The target was a cystatin domain-containing protein from *Trichinella pseudospiralis*, and the sequence shown may be one domain of it. The binder was a nanobody, a single antibody domain that meets its target mainly through three loops, CDR1, CDR2 and CDR3. Residues are numbered sequentially along each chain as shown, not by an antibody scheme.

Target sequence: MKLMYCILVVLLLAFNEAQEEEDSAPQIGMTGGTLRYDVSDQVVQEKVRKGVFEWDKRRNDGKYHLLQYAVEGSRSGILSSFKILLADAVCSVRTDVFNRYEDVYSHCTRRGSPRECVLEFRYLDERNSEVEC

Starting binder sequence: QVQLVETGGGLVQAGGSLRLSCAASGSISSIKVMGWFRQAPGKEREFVATIYLEFGVTYYADSVKGRFTISRDNGKNMVYLQMHSLKPEDTAIYYCAASLGFRLRTVEEADYWGQGTQVTVSS

Predicted starting complex, target first:
């Protein structure tokens, strides 16, 4: 009898945890509008960092940037948009050639204060990202 | 189609303040950026300030940074330009502009324009 109650309580707690995880999943509405990203999701963070890196590489005359914080993000159709805080990195795109966005975070330190920017890219096309600061 | 209507222009003494408003109407759900440009007599129309409507991220020309503040209402159909510490050099026709694109820093990037409102700063 006591073992049965413990099993039921554990199952209810597990069910509640699964329910909470589903409730905290990205709010992807499939009806005609803007979908919200969960910016705490590691996959979303990676997309944002990659988008910033690809923008840096195309500029070829500036600094790398370090994502400090992704504040919010949304998707409308094929367009993803993010409010982000960026800081300059001490590394230069011209002299410090990196092939992966992770290299900026592992080799470069922040320079100066972060600022608010907007990042946009088409779905699955972070290589053609745009940033406005 | 989008219509932009500016209000709040006028005559003010140097060091004074003025608040411009821009109301957007029509098919406004596709507008991403709204902002202000100005044109002084004999000069080209120049960028003043813009705001990315979804997130409230703002951008300013260096000449107005610290003196002017752009903002928007919660409905995202009204944009304001609060101007402080006005100088005679701020005398111009101020135009509201809107863009369907990501950026609004140049005249060419604007998709819609208002008719303009005169701001005159006397010495």
């Amino acid at each position: 009898m006591k073992l049965m109650y413990c099993i039921l309580v554990v199952l209810l707690l597990a069910f509640n945890e699964a329910q909470e995880e589903e409730d905290s999943a990205p709010q992807i509405g499939m009806t005609g509008g803007t979908l919200r990203y969960d910016v705490s999701d590691q996959v979303v963070q990676e997309k944002v960092r990659k988008g910033v890196f690809e923008w840096d590489k195309r500029r070829n005359d500036g600094k790398y940037h370090l994502l400090q914080y992704a504040v919010e993000g949304s998707r409308s159709g094929i367009l993803s948009s993010f409010k982000i805080l960026l800081a300059d990195a001490v590394c230069s795109v011209r002299t410090d050639v990196f092939n992966r966005y992770e290299d900026v975070y592992s080799h470069c330190t922040r320079r100066g204060s972060p600022r608010e920017c907007v990042l946009e890219f088409r779905y699955l096309d972070e290589r053609n990202s745009e940033v406005e600061c | 189609q989008v219509q932009l209507v500016e209000t709040g222009g006028g005559l003010v003494q140097a060091g004074g303040s003025l608040r411009l408003s821009c109301a957007a109407s029509g098919s406004i759900s596709s507008i991403k950026v709204m902002g202000w440009f100005r044109q002084a007599p004999g000069k080209e129309r120049e960028f003043v300030a813009t705001i990315y409507l979804e997130f409230g991220v703002t951008y300013y020309a260096d000449s107005v940074k610290g003196r002017f503040t752009i903002s928007r209402d919660n409905g995202k159909n009204m944009v304001y330009l609060q101007m402080h510490s006005l100088k005679p050099e701020d005398t111009a026709i101020y135009y509201c502009a809107a863009s369907l694109g990501f950026r609004l820093r140049t005249v060419e990037e604007a998709d819609y324009w208002g008719q303009g409102t005169q701001v005159t700063v006397s010495s």

Structures and outcomes alike were computed, not measured: the effect of each replacement was inferred from how a structure prediction model judged the interface. Whether any of these designs binds in reality is unknown.

In the modelled complex, the starting design lay across strands of the target. Phe55 in the binder's CDR2 sat against the target's Glu72, Ser81, Phe82, Lys83 and Val118, with a hydrogen bond from its own backbone to Lys83. Nearby, Val57 covered Lys83, Glu116 and Val118, while Tyr52 touched Val118 and hydrogen-bonded to Glu120. Lys32 in CDR1 formed a salt bridge with Glu120. At the target's acidic C-terminal end, Tyr59 reached the backbone of Glu132, and Arg103 and Arg105 in CDR3 both formed salt bridges with the Glu132 side chain. Phe102, also in CDR3, rested on Val118, Glu120, Glu130, Val131 and Glu132. This design was the first reference.

## Variant 1: F102I

In simulations of the complex with the target, the F102I variant was predicted to bind more favorably than the reference, and it became the new reference. The replacement put a smaller, branched aliphatic side chain in the middle of CDR3. Ile102 kept every neighbor of Phe102: the target's Val118, Glu120, Glu130, Val131 and Glu132. Around it, the binder's Lys32 and Tyr52 settled closer to Glu120, while Phe55 lost its backbone hydrogen bond to Lys83. A compact hydrophobic side chain may simply have suited this surface better than an aromatic ring, although the unchanged contact list does not prove it.

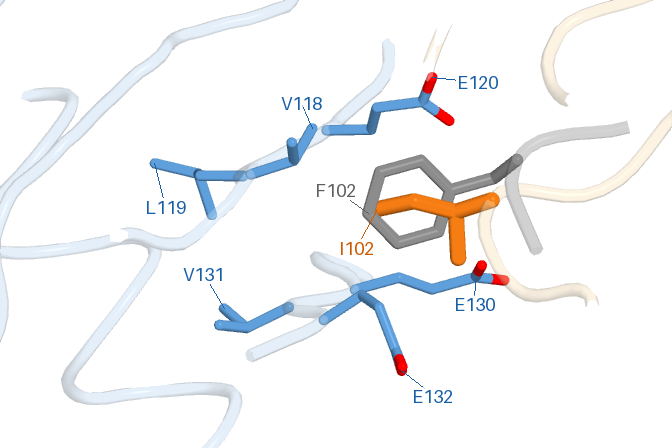
Close-up of F102I, with the old side chain in gray, the new one in orange and the target's residues, including Val118, Glu130 and Val131, in blue. Only one of the repeated predictions is pictured each time, with dashes for its possible hydrogen bonds; some don't hold up in repeat predictions, and the text doesn't count them.

## Variant 2: F55Y + R103L

F55Y + R103L was expected to weaken binding greatly, so the reference stood. In the reference, the CDR2 residue Phe55 lay against the target's Glu72, Gly73, Ser81, Phe82 and Lys83, and the CDR3 residue Arg103 paired with Glu132. The model could not place the variant reliably, so its new contacts are unknown. Leucine carries no charge and could not have replaced the salt bridge to Glu132, which is one plausible reason. The two replacements were not separated, so the added hydroxyl of Tyr55 may also have contributed.

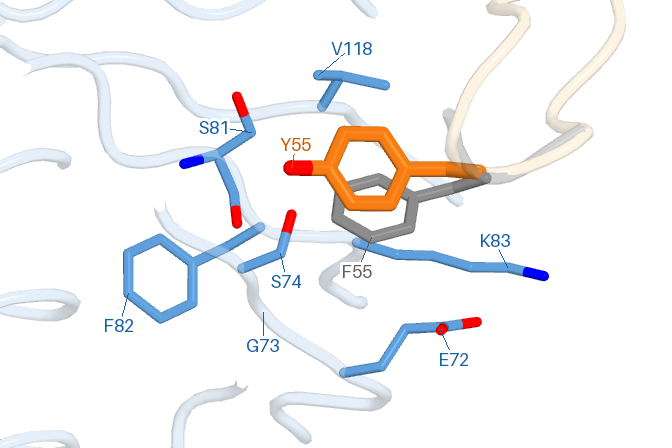
Close-up of F55Y laid onto the earlier design's pose, near the target's Glu72, Ser81, Phe82 and Lys83.

## Variant 3: Y59F + R105Q

Summary for Y59F + R105Q: a large predicted setback, with the reference unchanged. Both residues had served the target's C-terminal end. Tyr59 in CDR2 hydrogen-bonded to the backbone of Glu132 and touched Cys133. Arg105 in CDR3 formed a salt bridge with Glu132 and a hydrogen bond to the backbone of Cys133. Phenylalanine lacks the tyrosine hydroxyl, and glutamine is neutral, so the variant probably gave up polar and charged partners at once. No trustworthy pose emerged to show what replaced them, or which loss mattered more.

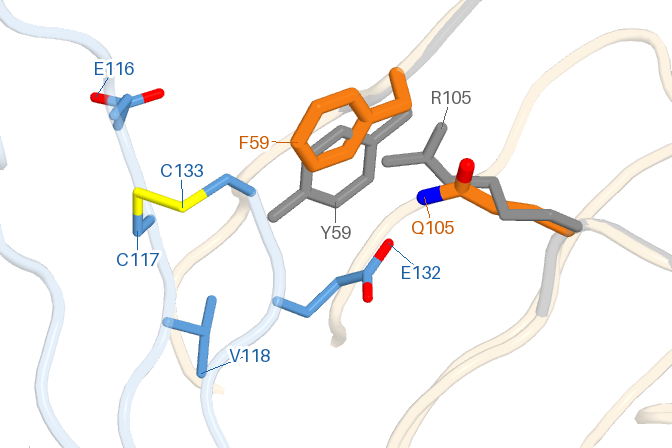
Close-up of Y59F and R105Q laid onto the earlier design's pose, near the target's Glu116, Glu132 and Cys133.

## Variant 4: Y52R + Y59F + R103Y + R105I

It seems from the predictions that Y52R + Y59F + R103Y + R105I, when placed in the reference, was strongly unfavorable to binding; the reference was kept. Tyr52 in CDR2 had hydrogen-bonded to the target's Ser81 and Glu120 and covered Val118. Tyr59, Arg103 and Arg105 had all engaged Glu132. The variant added a positive charge at position 52 but removed two from CDR3, where the target is acidic. That loss of charge is a likely contributor, though four simultaneous changes and an unresolved pose leave the blame unassigned.

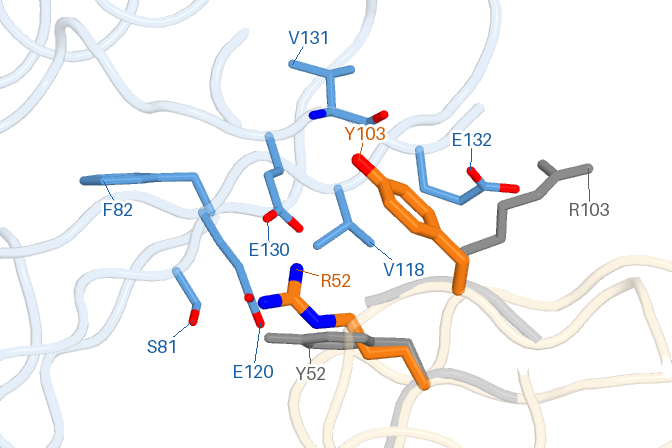
Close-up of R103Y and Y52R laid onto the earlier design's pose, near the target's Ser81, Val118, Glu120 and Glu132.

## Variant 5: E54D + F55P + I102V + R105S

In simulations of the complex with the target, the E54D + F55P + I102V + R105S variant was predicted to bind far less favorably than the reference, which therefore carried on. Glu54 in CDR2 had hydrogen-bonded to the target's Ser74, beside Phe55 and its broad contact with the strands. In CDR3, Ile102 had covered Val118 and Val131, and Arg105 had paired with Glu132. Again the new interface could not be modelled with confidence. Proline lacks the aromatic ring of Phe55 and stiffens the backbone, and serine carries no charge; either could have hurt. The milder I102V change cannot be judged from this mixture.

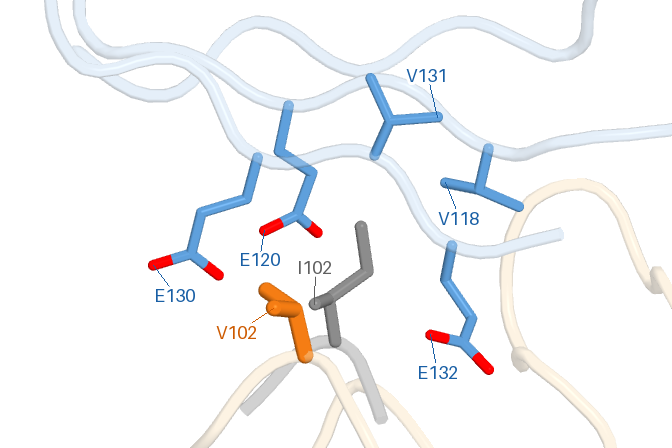
Close-up of I102V laid onto the earlier design's pose, near the target's Val118, Glu120, Glu130 and Val131.

## Variant 6: S29R + E54W

S29R + E54W was expected to improve binding, and the variant became the new reference. Ser29 in CDR1 had made no steady contact; Arg29 reached the backbone of the target's Ser24 and lay against Pro26. In CDR2, Trp54 kept the hydrogen bond to Ser74 that Glu54 had made and spread over Gly29, Met30, Gly32 and Gly33. The whole pose shifted, bringing the binder's Ile28 against the target's Pro26, Gln27 and Ile28. The larger side chains probably helped by covering more of this glycine-rich loop, but their separate shares are unknown.

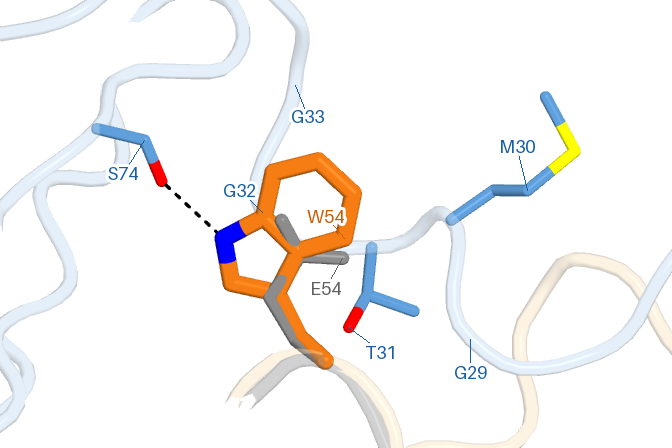
Close-up of E54W, with the old binder laid onto the new pose, near the target's Gly29, Met30, Gly33 and Ser74.

## Variant 7: R29S + W54K

Summary for R29S + W54K: a neutral change by prediction, not carried forward. Ser29 restored the original CDR1 residue and made only passing contact with the target's loop. Lys54 lost the tryptophan's broad cover over the glycines but retained the hydrogen bond to Ser74. Elsewhere, the binder's Tyr52 regained its hydrogen bond to Ser81, while Lys32 lost touch with Thr31. Such small exchanges may have balanced out. The result suggests that the wide contacts of Arg29 and Trp54 were not indispensable, at least when both were replaced together.

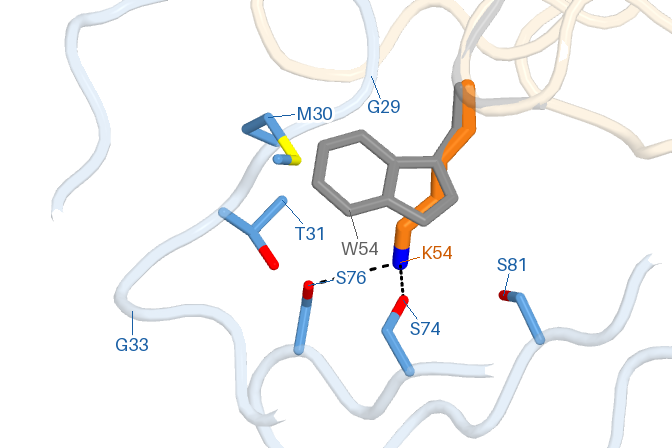
Close-up of W54K, near the target's Gly29, Met30, Gly33 and Ser74.

## Variant 8: W54L + R105N

It seems from the predictions that W54L + R105N, when placed in the reference, was strongly unfavorable to binding, and the reference remained. Leu54 only grazed the target's Gly29, Ser74 and Ser81, and it could not hydrogen-bond to Ser74 through its side chain as Trp54 had. In CDR3, Asn105 still hydrogen-bonded to Glu132 but lost the salt bridge and the link to the backbone of Cys133. Losing polar anchors at both ends of the interface is a reasonable explanation, with the two contributions inseparable.

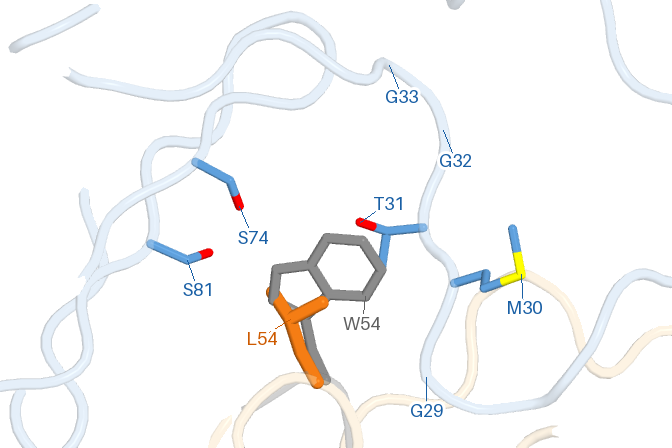
Close-up of W54L, near the target's Gly29, Gly33, Ser74 and Ser81.

## Variant 9: R29N + L53D

In simulations of the complex with the target, the R29N + L53D variant was predicted to bind far less favorably than the reference, which was retained. Arg29 had lain on the target's Pro26 and reached the backbone of Ser24. Leu53 in CDR2 had rested on the target's Ile28. No dependable pose was obtained for the variant. Placing a charged aspartate against a greasy isoleucine is poor chemistry, so L53D is the likelier culprit, but R29N was not tested alone.

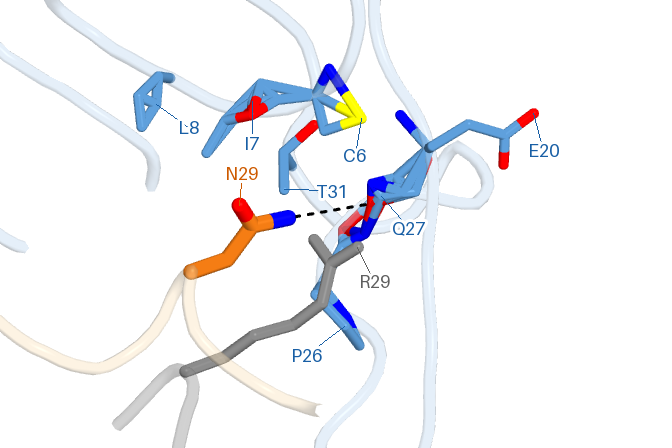
Close-up of R29N, near the target's Pro26, Gln27 and Thr31.

## Variant 10: I28V

I28V was expected to leave binding as is, and the reference did not change. The replacement trimmed one carbon from a hydrophobic side chain in CDR1. Val28 kept all the contacts of the binder's Ile28, touching the target's Pro26, Gln27 and Ile28. The two side chains are alike in shape and polarity, which probably explains why the swap made so little difference.

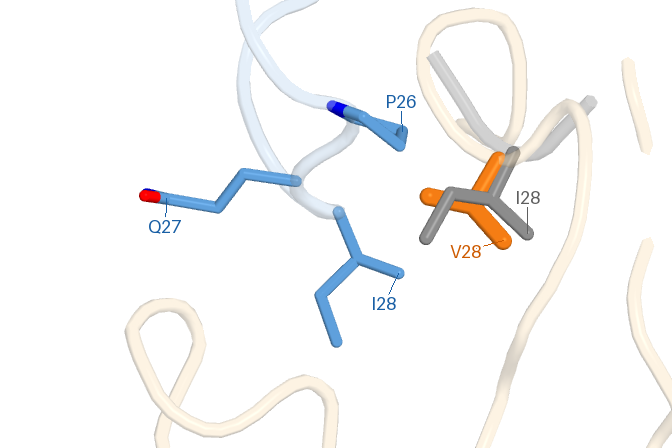
Close-up of I28V, near the target's Pro26, Gln27 and Ile28.

## Variant 11: I28V + Y52N + Y59R + R105K

Summary for I28V + Y52N + Y59R + R105K: a predicted improvement, and the variant became the new reference. Val28 again matched the contacts of isoleucine. Asn52 gave up the hydrogen bond to Glu120 and only brushed Val118, and Lys105 had only slight contact with Glu132 and Cys133. Arg59, by contrast, gained a salt bridge with Glu132 and hydrogen bonds to the backbone of Glu116 and Glu132. The binder's Arg103 moved its salt bridge from Glu132 to Glu130 and reached the backbone of Val131. The new positive charge at position 59 beside an acidic edge is the most plausible source of the gain, though nothing isolated it.

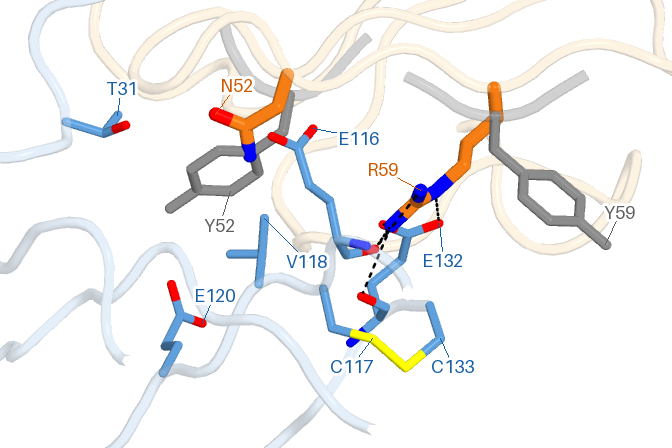
Close-up of Y59R and Y52N, near the target's Glu116, Val118, Glu120 and Glu132.

## Variant 12: I102W

It seems from the predictions that I102W, when placed in the reference, was strongly unfavorable to binding, so the reference stayed. Ile102 had nestled among the target's Val118, Glu120, Glu130, Val131 and Glu132. With tryptophan there, the model no longer settled on a credible complex. As this was the only replacement, the effect belongs to it: the large double ring was probably too bulky for a space that isoleucine filled well.

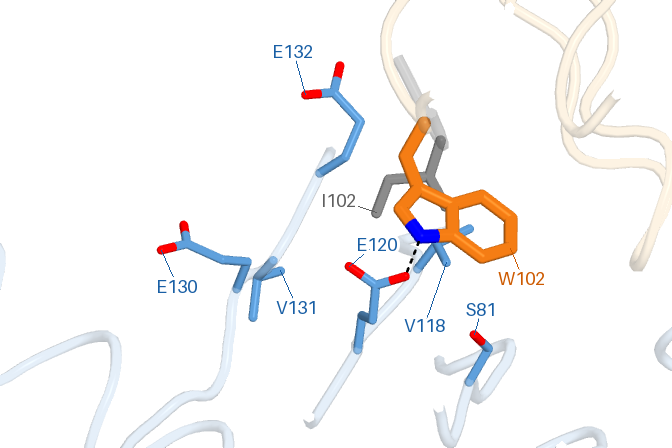
Close-up of I102W, near the target's Val118, Glu120, Glu130 and Val131.

## Variant 13: S30L + W54Y + I102F + R103Y

In simulations of the complex with the target, the S30L + W54Y + I102F + R103Y variant was predicted to bind far less favorably than the reference, which was kept. Ser30 in CDR1 had touched the target's Thr31 only lightly. Trp54 had covered Gly32, Gly33, Arg36 and Ser74. In CDR3, Ile102 had filled its hydrophobic site while Arg103 paired with Glu130 and held the backbone of Val131. The resulting pose was too uncertain to interpret. Tyrosine at 103 could not have kept the salt bridge, which may account for part of the loss.

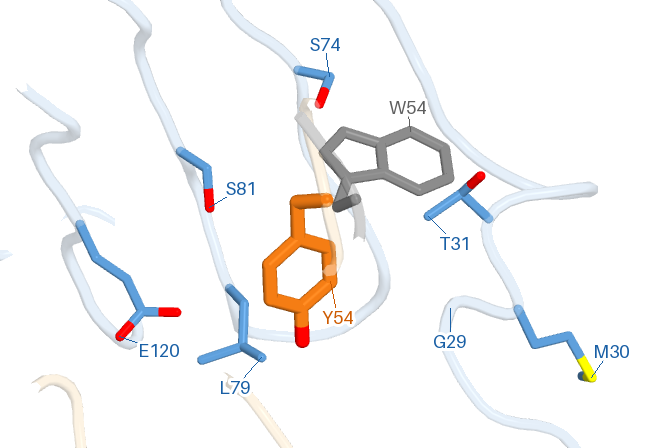
Close-up of W54Y from the four-replacement variant, near the target's Gly29, Met30, Thr31 and Ser74.

## Variant 14: R29L + K32N + L53Q + R59N

R29L + K32N + L53Q + R59N was expected to weaken binding greatly, and the reference was unchanged. Arg29 had lain on Pro26, and Leu53 on the target's Ile28. Lys32 had formed a salt bridge with Glu120, and Arg59 another with Glu132. The variant removed three positive charges facing an acidic target surface, a likely cause of the setback. Polar glutamine also replaced the hydrophobic Leu53. The four effects cannot be told apart, and the model offered no firm pose.

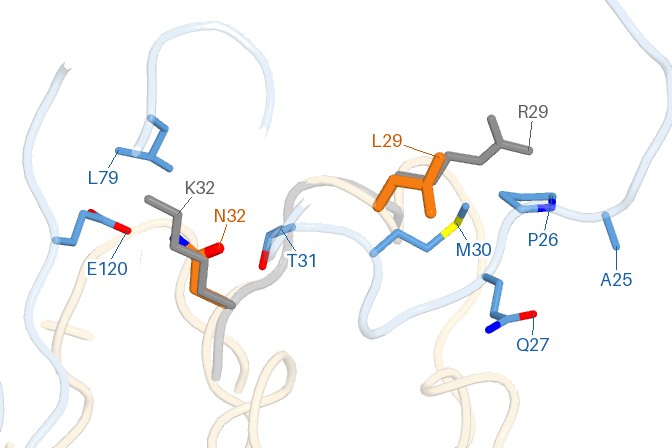
Close-up of R29L and K32N laid onto the earlier design's pose, near the target's Pro26, Thr31 and Glu120.

## Variant 15: W54Y

Summary for W54Y: a neutral change by prediction, so the reference was retained. Tyr54 lost the tryptophan's contact with the target's Gly32 and Gly33 but kept the hydrogen bond to Ser74 and added one to Arg36. The polar gain may have offset the smaller contact area. Because this replacement was harmless alone, the trouble in S30L + W54Y + I102F + R103Y probably came from its other changes or from their combination.

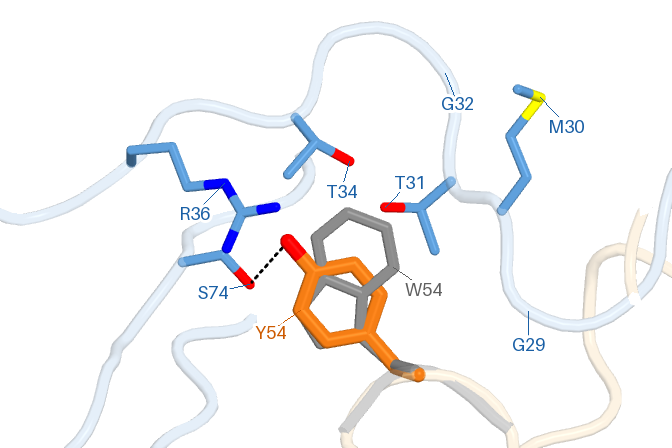
Close-up of W54Y, near the target's Gly32, Arg36 and Ser74.

## Final design

The overall best was the I28V + Y52N + Y59R + R105K variant, which also carried F102I, S29R and E54W from earlier rounds. It was predicted to bind far better than the starting design, with a confidently modelled interface.

Final binder sequence: QVQLVETGGGLVQAGGSLRLSCAASGSVRSIKVMGWFRQAPGKEREFVATINLWFGVTRYADSVKGRFTISRDNGKNMVYLQMHSLKPEDTAIYYCAASLGIRLKTVEEADYWGQGTQVTVSS

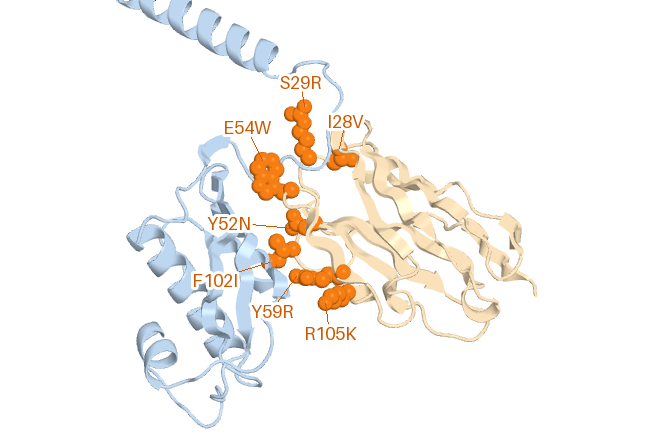
The whole final complex, with the target in pale blue, the binder in pale orange and the side chains that differ from the start as orange spheres.

## What this target favored in a binder

The predictions favored positive charge facing the target's acidic strands. Arg59 and Arg103 met Glu132 and Glu130, and Lys32 met Glu120. Every variant that made position 103 or 105 neutral fared far worse, as did the one that made 32 neutral, though always alongside other changes. Lysine was accepted at 105 in a variant that also gained Arg59.

Position 102 called for a compact hydrophobic side chain. Isoleucine was favored over phenylalanine, and tryptophan is the clearest thing to avoid; valine remains unresolved. Phe55 provided broad aromatic contact with the strands, and its two replacements, tyrosine and proline, appeared only in failing combinations. Leu53 should probably stay hydrophobic where it meets the target's Ile28. Position 28 accepted either isoleucine or valine.

Position 54 was more permissive. Tryptophan, tyrosine and lysine performed alike, the lysine alongside R29S, and all could hydrogen-bond to Ser74; leucine could not, and it came with a large loss. Position 29 tolerated serine in that same pairing, so its arginine looks helpful at most. The predictions therefore favor keeping the basic residues and the compact hydrophobic center first, and exploring position 54 afterwards.